# Nanobody mutations against a DUF4258 domain-containing protein

Target, a DUF4258 domain-containing protein: MQNRLKLRRHAHERRFKRDIRRDEIREVLENGEVIEERPEATPFPKYTMLGWTRYGSRPLHVVAADDEEKDVTYVLTVYEPDPDLWTDDFREKRD

Starting nanobody, numbered sequentially along the chain: QVQLQESGGGLVQAGGSLRLSCAASAASLRYYDVGWYRQAPGKERAAAAAADRYGNTEAADSVKGRFTISRDNAKNTVYLQMNSLKPEDTAVYYCAAKFSGILGRIYWGQGTQVTVSS

The predicted pose of the binder on its target:
């Protein structure tokens, strides 16, 4: 295991309150679908991954940034997307 | 998870052309770098052509000028136009997609056989 996953304080607090496990976050980052990218973000480029947990019944969005120099992925926030704000497939925000 | 399905392979005479297609499902390819890889009998899988998500393309020296990769994000499909085919191009061709995130994995299709007869 070469890459380290570090949850920022906000993401740590959110995952606890929403019963989201660390291994679920890693699964989304490894096997999920990127749905948004902000390559201009500082200090590191940011992206949002969509994945599904609880046997496909629970969508998650994980917002992350990679420090390639240190081989670390920072998890900035994690949440279950609101179906009122996101399309049915949770890939895009509703108008 | 991204799912990739290749099509368009087959038997063709040397000097001929083929167009391979790779349809993606369960995810949009918009943010992914994509490529075609090939594996000839007894050899390791090697890159043939690649396209990053910004539209920049590359091809291996052995196929440069003969193979052209393209992508159509609206159809969620990647193509490989193969011209002036040679017997040494005989291989199983695989479509691949990768997001550049550190933890991101490479997604592979099942492969399609291309056979070039002399």
């Amino acid at each position: 295991m070469q890459n380290r996953l570090k949850l920022r304080r906000h993401a740590h607090e959110r995952r606890f309150k929403r019963d989201i496990r660390r291994d679920e976050i890693r699964e989304v980052l490894e096997n999920g679908e990127v749905i948004e990218e902000r390559p201009e973000a500082t200090p590191f480029p940011k992206y949002t991954m969509l994945g599904w947990t609880r046997y496909g019944s629970r969508p998650l969005h994980v917002v992350a940034a990679d420090d390639e120099e240190k081989d670390v992925t920072y998890v900035l926030t994690v949440y279950e997307p609101d179906p009122d704000l996101w399309t049915d497939d949770f890939r895009e925000k509703r108008d | 998870q991204v799912q990739l399905q290749e099509s368009g392979g087959g038997l063709v005479q040397a000097g001929g052309s083929l167009r391979l297609s790779c349809a993606a499902s369960a995810a949009s390819l918009r943010y992914y770098d994509v490529g075609w890889y090939r594996q000839a009998p007894g050899k390791e899988r090697a890159a043939a052509a690649a396209a990053d998500r910004y539209g920049n393309t590359e091809a291996a020296d052995s196929v440069k000028g003969r193979f052209t990769i393209s992508r159509d994000n609206a159809k969620n499909t990647v193509y490989l136009q193969m011209n002036s085919l040679k017997p040494e191009d005989t291989a199983v061709y695989y479509c691949a997609a990768k997001f550049s995130g550190i933890l991101g994995r490479i997604y592979w299709g099942q492969g399609t056989q291309v056979t070039v007869s002399s």

All structures were predicted, and each verdict on binding came from a computed score, not a measurement.

## Trial 1: I102H

I102H ranked far worse than the starting sequence, which remained the parent. In the binder's CDR3, Ile102 had rested against target Asn3, Asp66, Glu68 and Asp71, with its backbone hydrogen-bonded to Asp66. The histidine variant could not be placed reliably. Although these neighbours are polar, the site may have suited a branched aliphatic shape better than a flat imidazole ring.

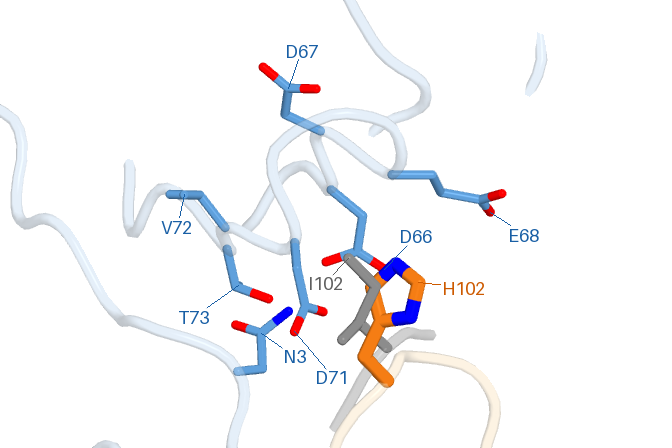
I102H near target Asn3, Asp66, Glu68 and Asp71, with the old side chain gray, the new one orange and target residues blue. The close-ups each come from a single predicted structure, whose polar contacts are dashed; the text follows the consensus of the predictions, so the two can differ.

## Trial 2: Y31D

Y31D was inferior by the score and was dropped. Tyr31 in CDR1 had lain along the target strand from Val34 to Glu37, and no dependable pose emerged with aspartate. The mutation probably cost a broad aromatic surface while bringing negative charge toward target Glu36 and Glu37.

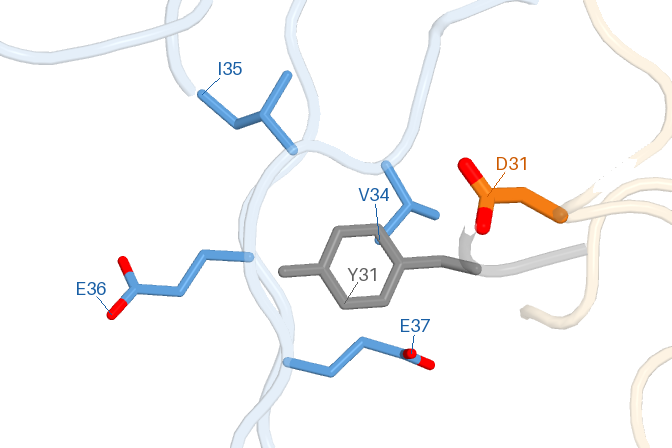
Y31D beside target Val34, Ile35, Glu36 and Glu37.

## Trial 3: G104R

With G104R, the design ranked worse than the parent sequence. Gly104 in CDR3 had only grazed target Leu29 and Glu30. Arginine could in principle pair with that glutamate, but the variant's placement was uncertain, perhaps because the loop had little room for so long a side chain.

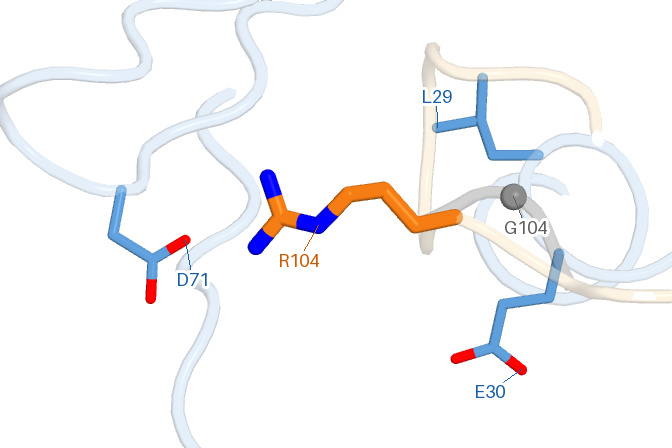
G104R overlaid on the parent pose, with target Leu29, Glu30 and Asp71.

## Trial 4: F99Y and L103I

Together, F99Y and L103I ranked worse, and the pair was discarded. In CDR3, Phe99 had contacted target Val34 and Tyr47, while Leu103 had met target Asn3, Leu29 and Glu30. The variant gave no trustworthy pose, and the effect of the added hydroxyl could not be separated from that of moving the branch point at 103.

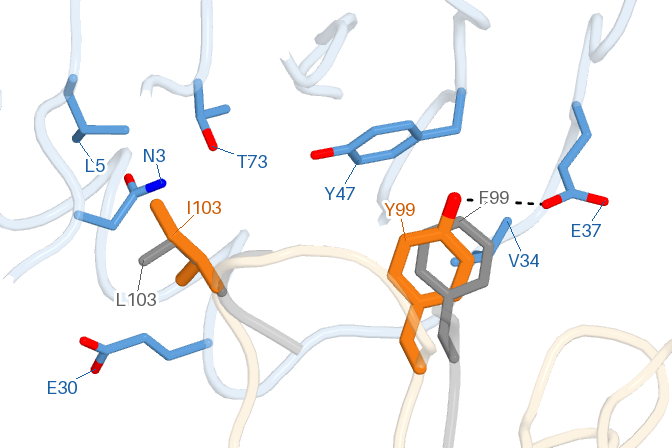
F99Y and L103I among target Asn3, Glu30, Val34, Glu37 and Tyr47.

## Trial 5: G104S

G104S ranked far better and became the parent sequence. Like glycine, the binder's Ser104 only brushed target Leu29 and Glu30, though it also reached the edge of Met49. The clearer change was next door, where binder Arg105 gained a backbone-to-backbone hydrogen bond with target Glu30. Serine is small but less flexible than glycine, so it may have steadied CDR3 without the bulk of arginine.

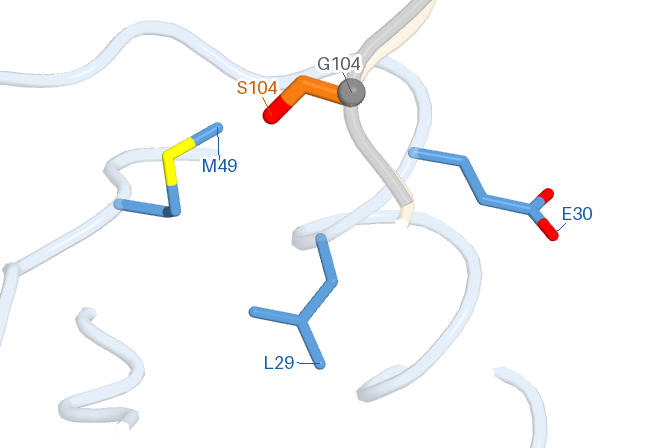
G104S next to target Leu29, Glu30 and Met49.

## Trial 6: S28T and F99Y

The combination of S28T and F99Y was superior by the score, and both were carried forward. In CDR1, Ser28 had made only marginal contact with target Glu33. Thr28 hydrogen-bonded to that glutamate and to the target's Val34 backbone, and leaned on Ile35. In CDR3, Tyr99 kept the ring's contacts with target Val34 and Tyr47, gave up Met49, and gained packing and a hydrogen bond with Glu37.

Elsewhere, binder Arg105 gained packing and a salt bridge with target Glu30, and binder Ala26 replaced Ala27 against target Glu33. Hydrogen bonds were lost from the binder's Ala26 backbone to target Arg91 and from binder Tyr31 to the target's Ile35 backbone. Both new side chains offered hydroxyls to an acidic strand, but neither could be credited alone. The result did shift suspicion in trial 4 toward L103I.

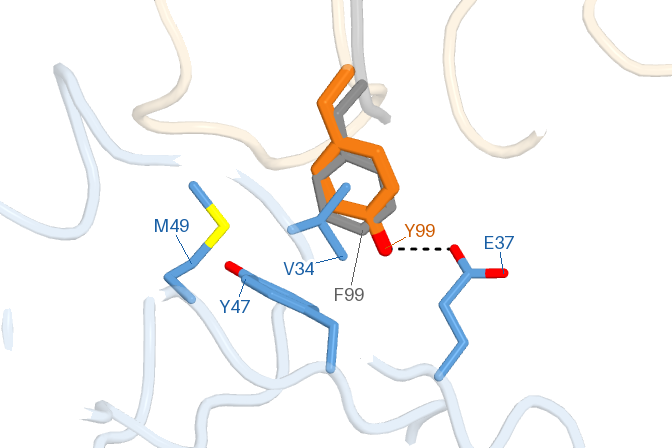
F99Y with target Val34, Glu37, Tyr47 and Met49.

## Trial 7: R105P

R105P ranked far worse than the new parent sequence. Arg105 in CDR3 had held target Glu30 through packing, a salt bridge and a backbone hydrogen bond, whereas proline hardly reached it. Proline has neither a positive charge nor a backbone NH, and it may also have bent the loop. Binder Tyr107 gained a hydrogen bond to the Glu30 backbone, but target Val34 lost its bond to binder Thr28 and its packing with binder Tyr32.

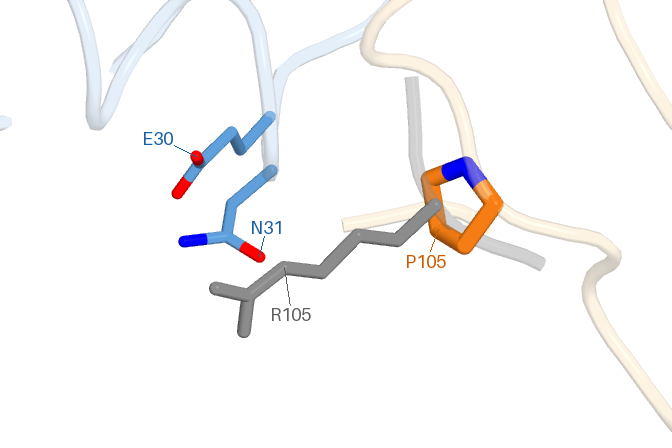
R105P beside target Glu30 and Asn31.

## Trial 8: R53H

By the score, R53H was inferior to the parent sequence. Arg53 in CDR2 had formed a salt bridge with target Glu37, which the shorter, mostly neutral histidine only skimmed. Binder Arg105 also lost its salt bridge. In CDR1, Thr28 traded its bond to target Val34 for a backbone bond to Glu33, and Ala27 replaced Ala26 against that glutamate. The lost charge pairing was the likeliest cause.

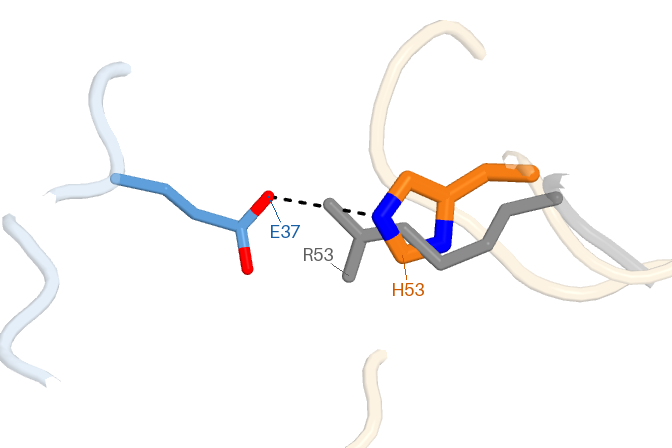
R53H near target Glu37.

## Trial 9: Y32V and G101R

The variant carrying Y32V and G101R ranked far worse. Tyr32 in CDR1 had pressed against target Val34 and hydrogen-bonded to its backbone, while Gly101 in CDR3 had lightly touched target Tyr47 and Asp66. No reliable complex was predicted afterward. Losing tyrosine's reach or crowding the loop with arginine could each have been responsible.

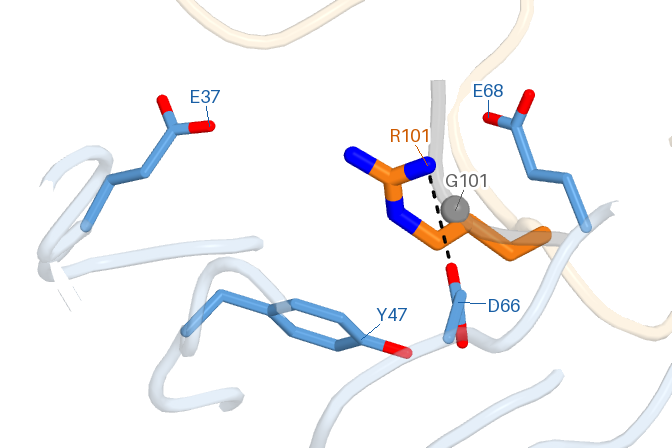
G101R with target Glu37, Tyr47, Asp66 and Glu68.

## Trial 10: G101S and Y107M

G101S with Y107M ranked better, and both CDR3 mutations entered the parent sequence. Ser101 settled against target Tyr47, which glycine had scarcely reached. Tyr107 had contacted target Asn31 and hydrogen-bonded to the backbones of Asn31 and Gly32, but Met107 kept only a faint contact with Gly32. Binder Leu103 also lost contact with target Arg26.

Serine may have firmed up the loop while filling space beside Tyr47. However, the mutations were not tested separately, and with these losses the contacts did not fully explain the improvement.

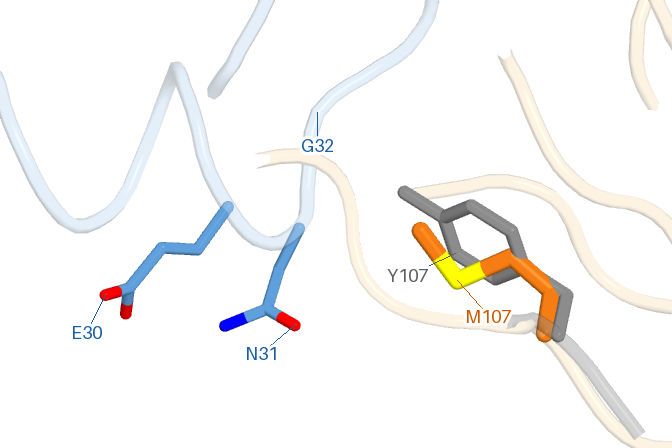
Y107M alongside target Glu30, Asn31 and Gly32.

## Trial 11: L103V

L103V proved far inferior by the score. Binder Leu103 had nestled among target Asn3, Leu29 and Thr73. Valine kept Asn3 and Leu29 but met Glu30 in place of Thr73. This modest change came with a large penalty, suggesting that leucine's length and branching mattered beyond hydrophobicity alone. Isoleucine, tried in trial 4, likewise branches close to the backbone.

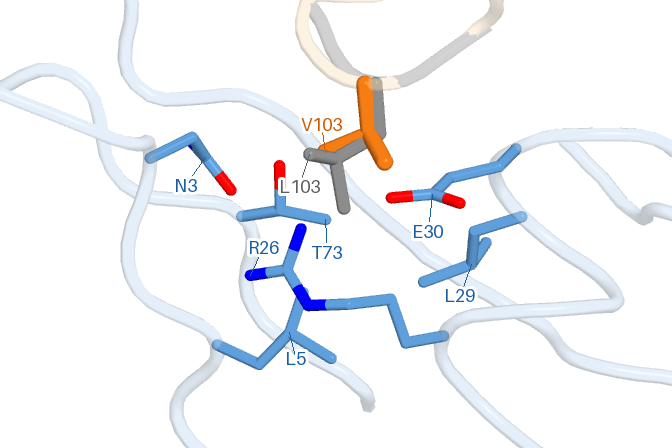
L103V among target Asn3, Leu29, Glu30 and Thr73.

## Trial 12: Y32L and S104G

Pairing Y32L with S104G gave a design that ranked worse. Binder Leu32 made no consistent target contact, losing tyrosine's packing and hydrogen bond at Val34. Binder Gly104 stayed just within reach of target Leu29 and Glu30 but left Met49. Binder Tyr99 let go of target Glu37 and contacted Glu33, as did binder Ala27, while binder Arg53 gained packing against Glu37. Trial 5 made the return to glycine a plausible contributor, though the share due to each mutation was unknown.

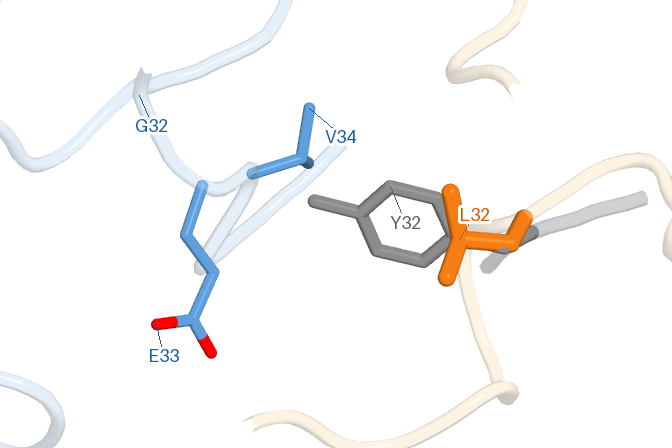
Y32L facing target Gly32, Glu33 and Val34.

## Trial 13: S101A and L103G

S101A plus L103G ranked far worse than the parent sequence. Binder Ser101 had rested on target Tyr47, and binder Leu103 on target Asn3, Leu29 and Thr73. The variant could not be positioned with confidence. Removing the leucine side chain probably hurt, since merely shortening it had been costly, but losing the serine hydroxyl may also have contributed.

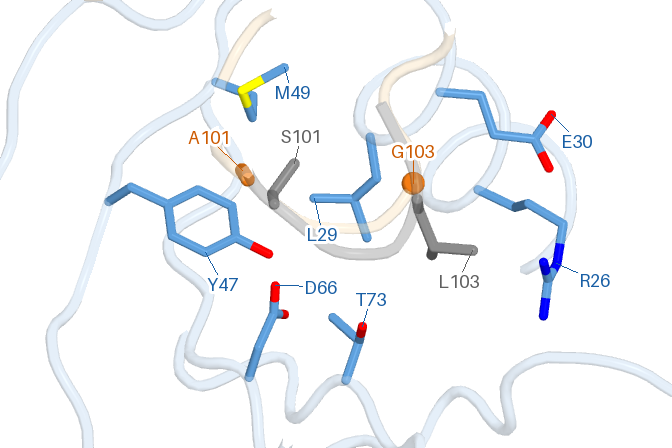
S101A and L103G overlaid on the parent pose, with target Leu29, Tyr47, Asp66 and Thr73.

## Trial 14: T28E

T28E ranked about level with the parent sequence and was not adopted. Binder Thr28 had hydrogen-bonded to the target's Val34 backbone, whereas glutamate lay near the like charge of target Glu92. Binder Tyr31 also lost contact with target Glu36. These changes looked unfavorable and did not explain the unchanged rank.

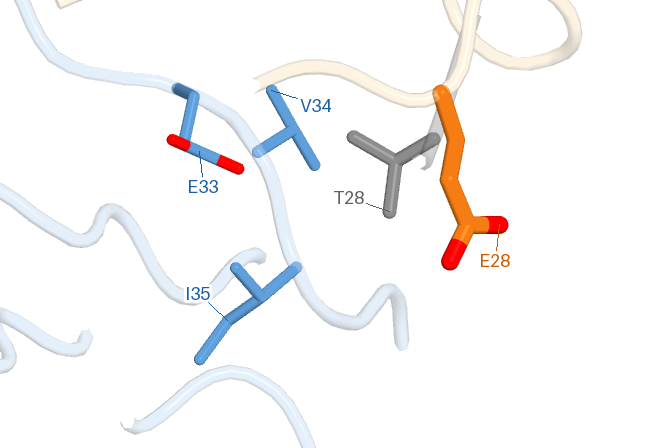
T28E beside target Glu33, Val34 and Ile35.

## Trial 15: Y99R

Y99R was far inferior by the score. Binder Tyr99 had fitted against target Val34, Glu37 and Tyr47 and hydrogen-bonded to Glu37, while arginine yielded no credible pose. A charge complementary to Glu37 apparently could not substitute for an aromatic ring on this partly hydrophobic patch.

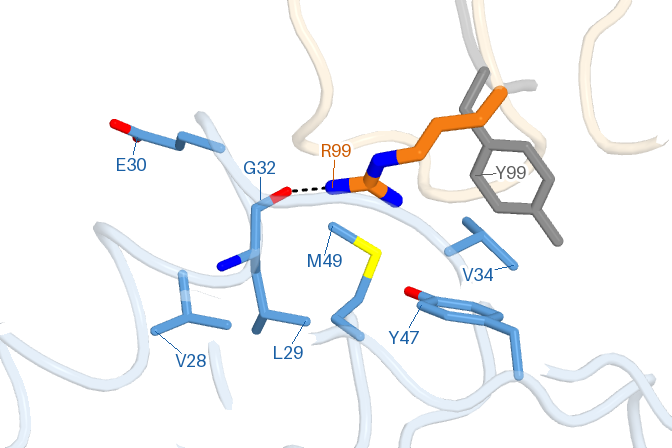
Y99R near target Leu29, Val34, Tyr47 and Met49.

## Trial 16: T28Y and R105K

T28Y and R105K left the ranking essentially unchanged, so the parent sequence stood. Binder Tyr28 gave up threonine's bond to target Val34, instead lying against Ile35 and hydrogen-bonding to Glu92 and the Arg91 backbone. The backbone of binder Ser25 also bonded to target Arg91. Binder Lys105 reproduced arginine's interactions with target Glu30, suggesting that either long, positive side chain could serve, although offsetting effects could not be excluded.

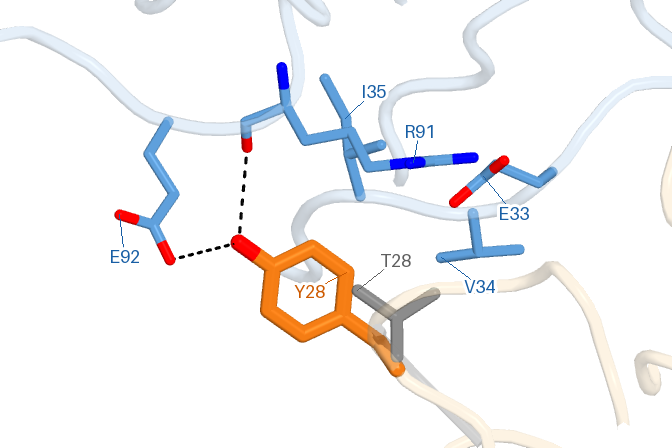
T28Y with target Glu33, Val34, Ile35, Arg91 and Glu92.

## Trial 17: S100T

S100T roughly tied with the parent sequence and was not kept. At this CDR3 position, serine and threonine both made only glancing contact with target Glu68, so the extra methyl group probably had little to act on.

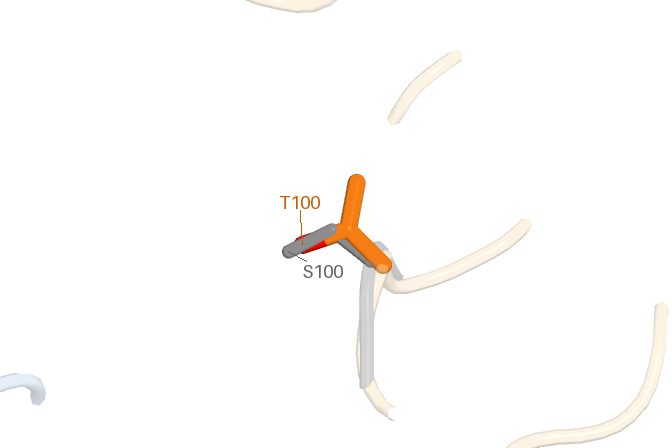
S100T, with no target residue near enough to be drawn.

## The best design

The design from trial 10 was the best overall and ranked far better than the start, with a confidently predicted interface. It carried S28T, F99Y, G101S, G104S and Y107M.

Final sequence: QVQLQESGGGLVQAGGSLRLSCAASAATLRYYDVGWYRQAPGKERAAAAAADRYGNTEAADSVKGRFTISRDNAKNTVYLQMNSLKPEDTAVYYCAAKYSSILSRIMWGQGTQVTVSS

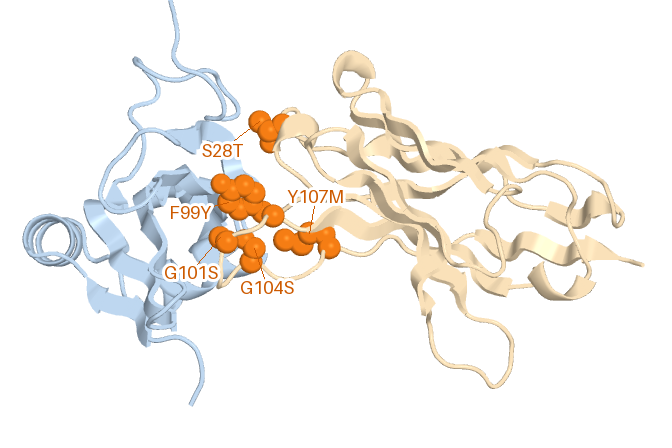
The final complex, with the target pale blue, the binder pale orange and side chains that differ from the start as orange spheres.

## What the predictions favored

Along the target strand from Glu33 to Glu37, the predictions favored aromatic binder residues: Tyr31 lying along it, Tyr32 bonding to the Val34 backbone, and Tyr99 spanning Val34, Glu37 and nearby Tyr47. They also favored long, positive side chains opposite target glutamates, with Arg53 at Glu37 and Arg105, or possibly lysine, at Glu30.

In CDR3, the preferred pattern was aliphatic Ile102 and Leu103 flanked by serines. Ser104 helped on its own, whereas Thr28, Tyr99, Ser101 and Met107 arrived only in paired mutations. Binder positions 28 and 100 tolerated the substitutions tried.

The predictions argued against shortening Leu103, putting histidine at 53 or 102, placing proline at 105, or giving up the aromatic rings at 31, 32 and 99. Positive charge was favored only in particular places despite the acidic surface: every variant with arginine at 99, 101 or 104 ranked worse or far worse.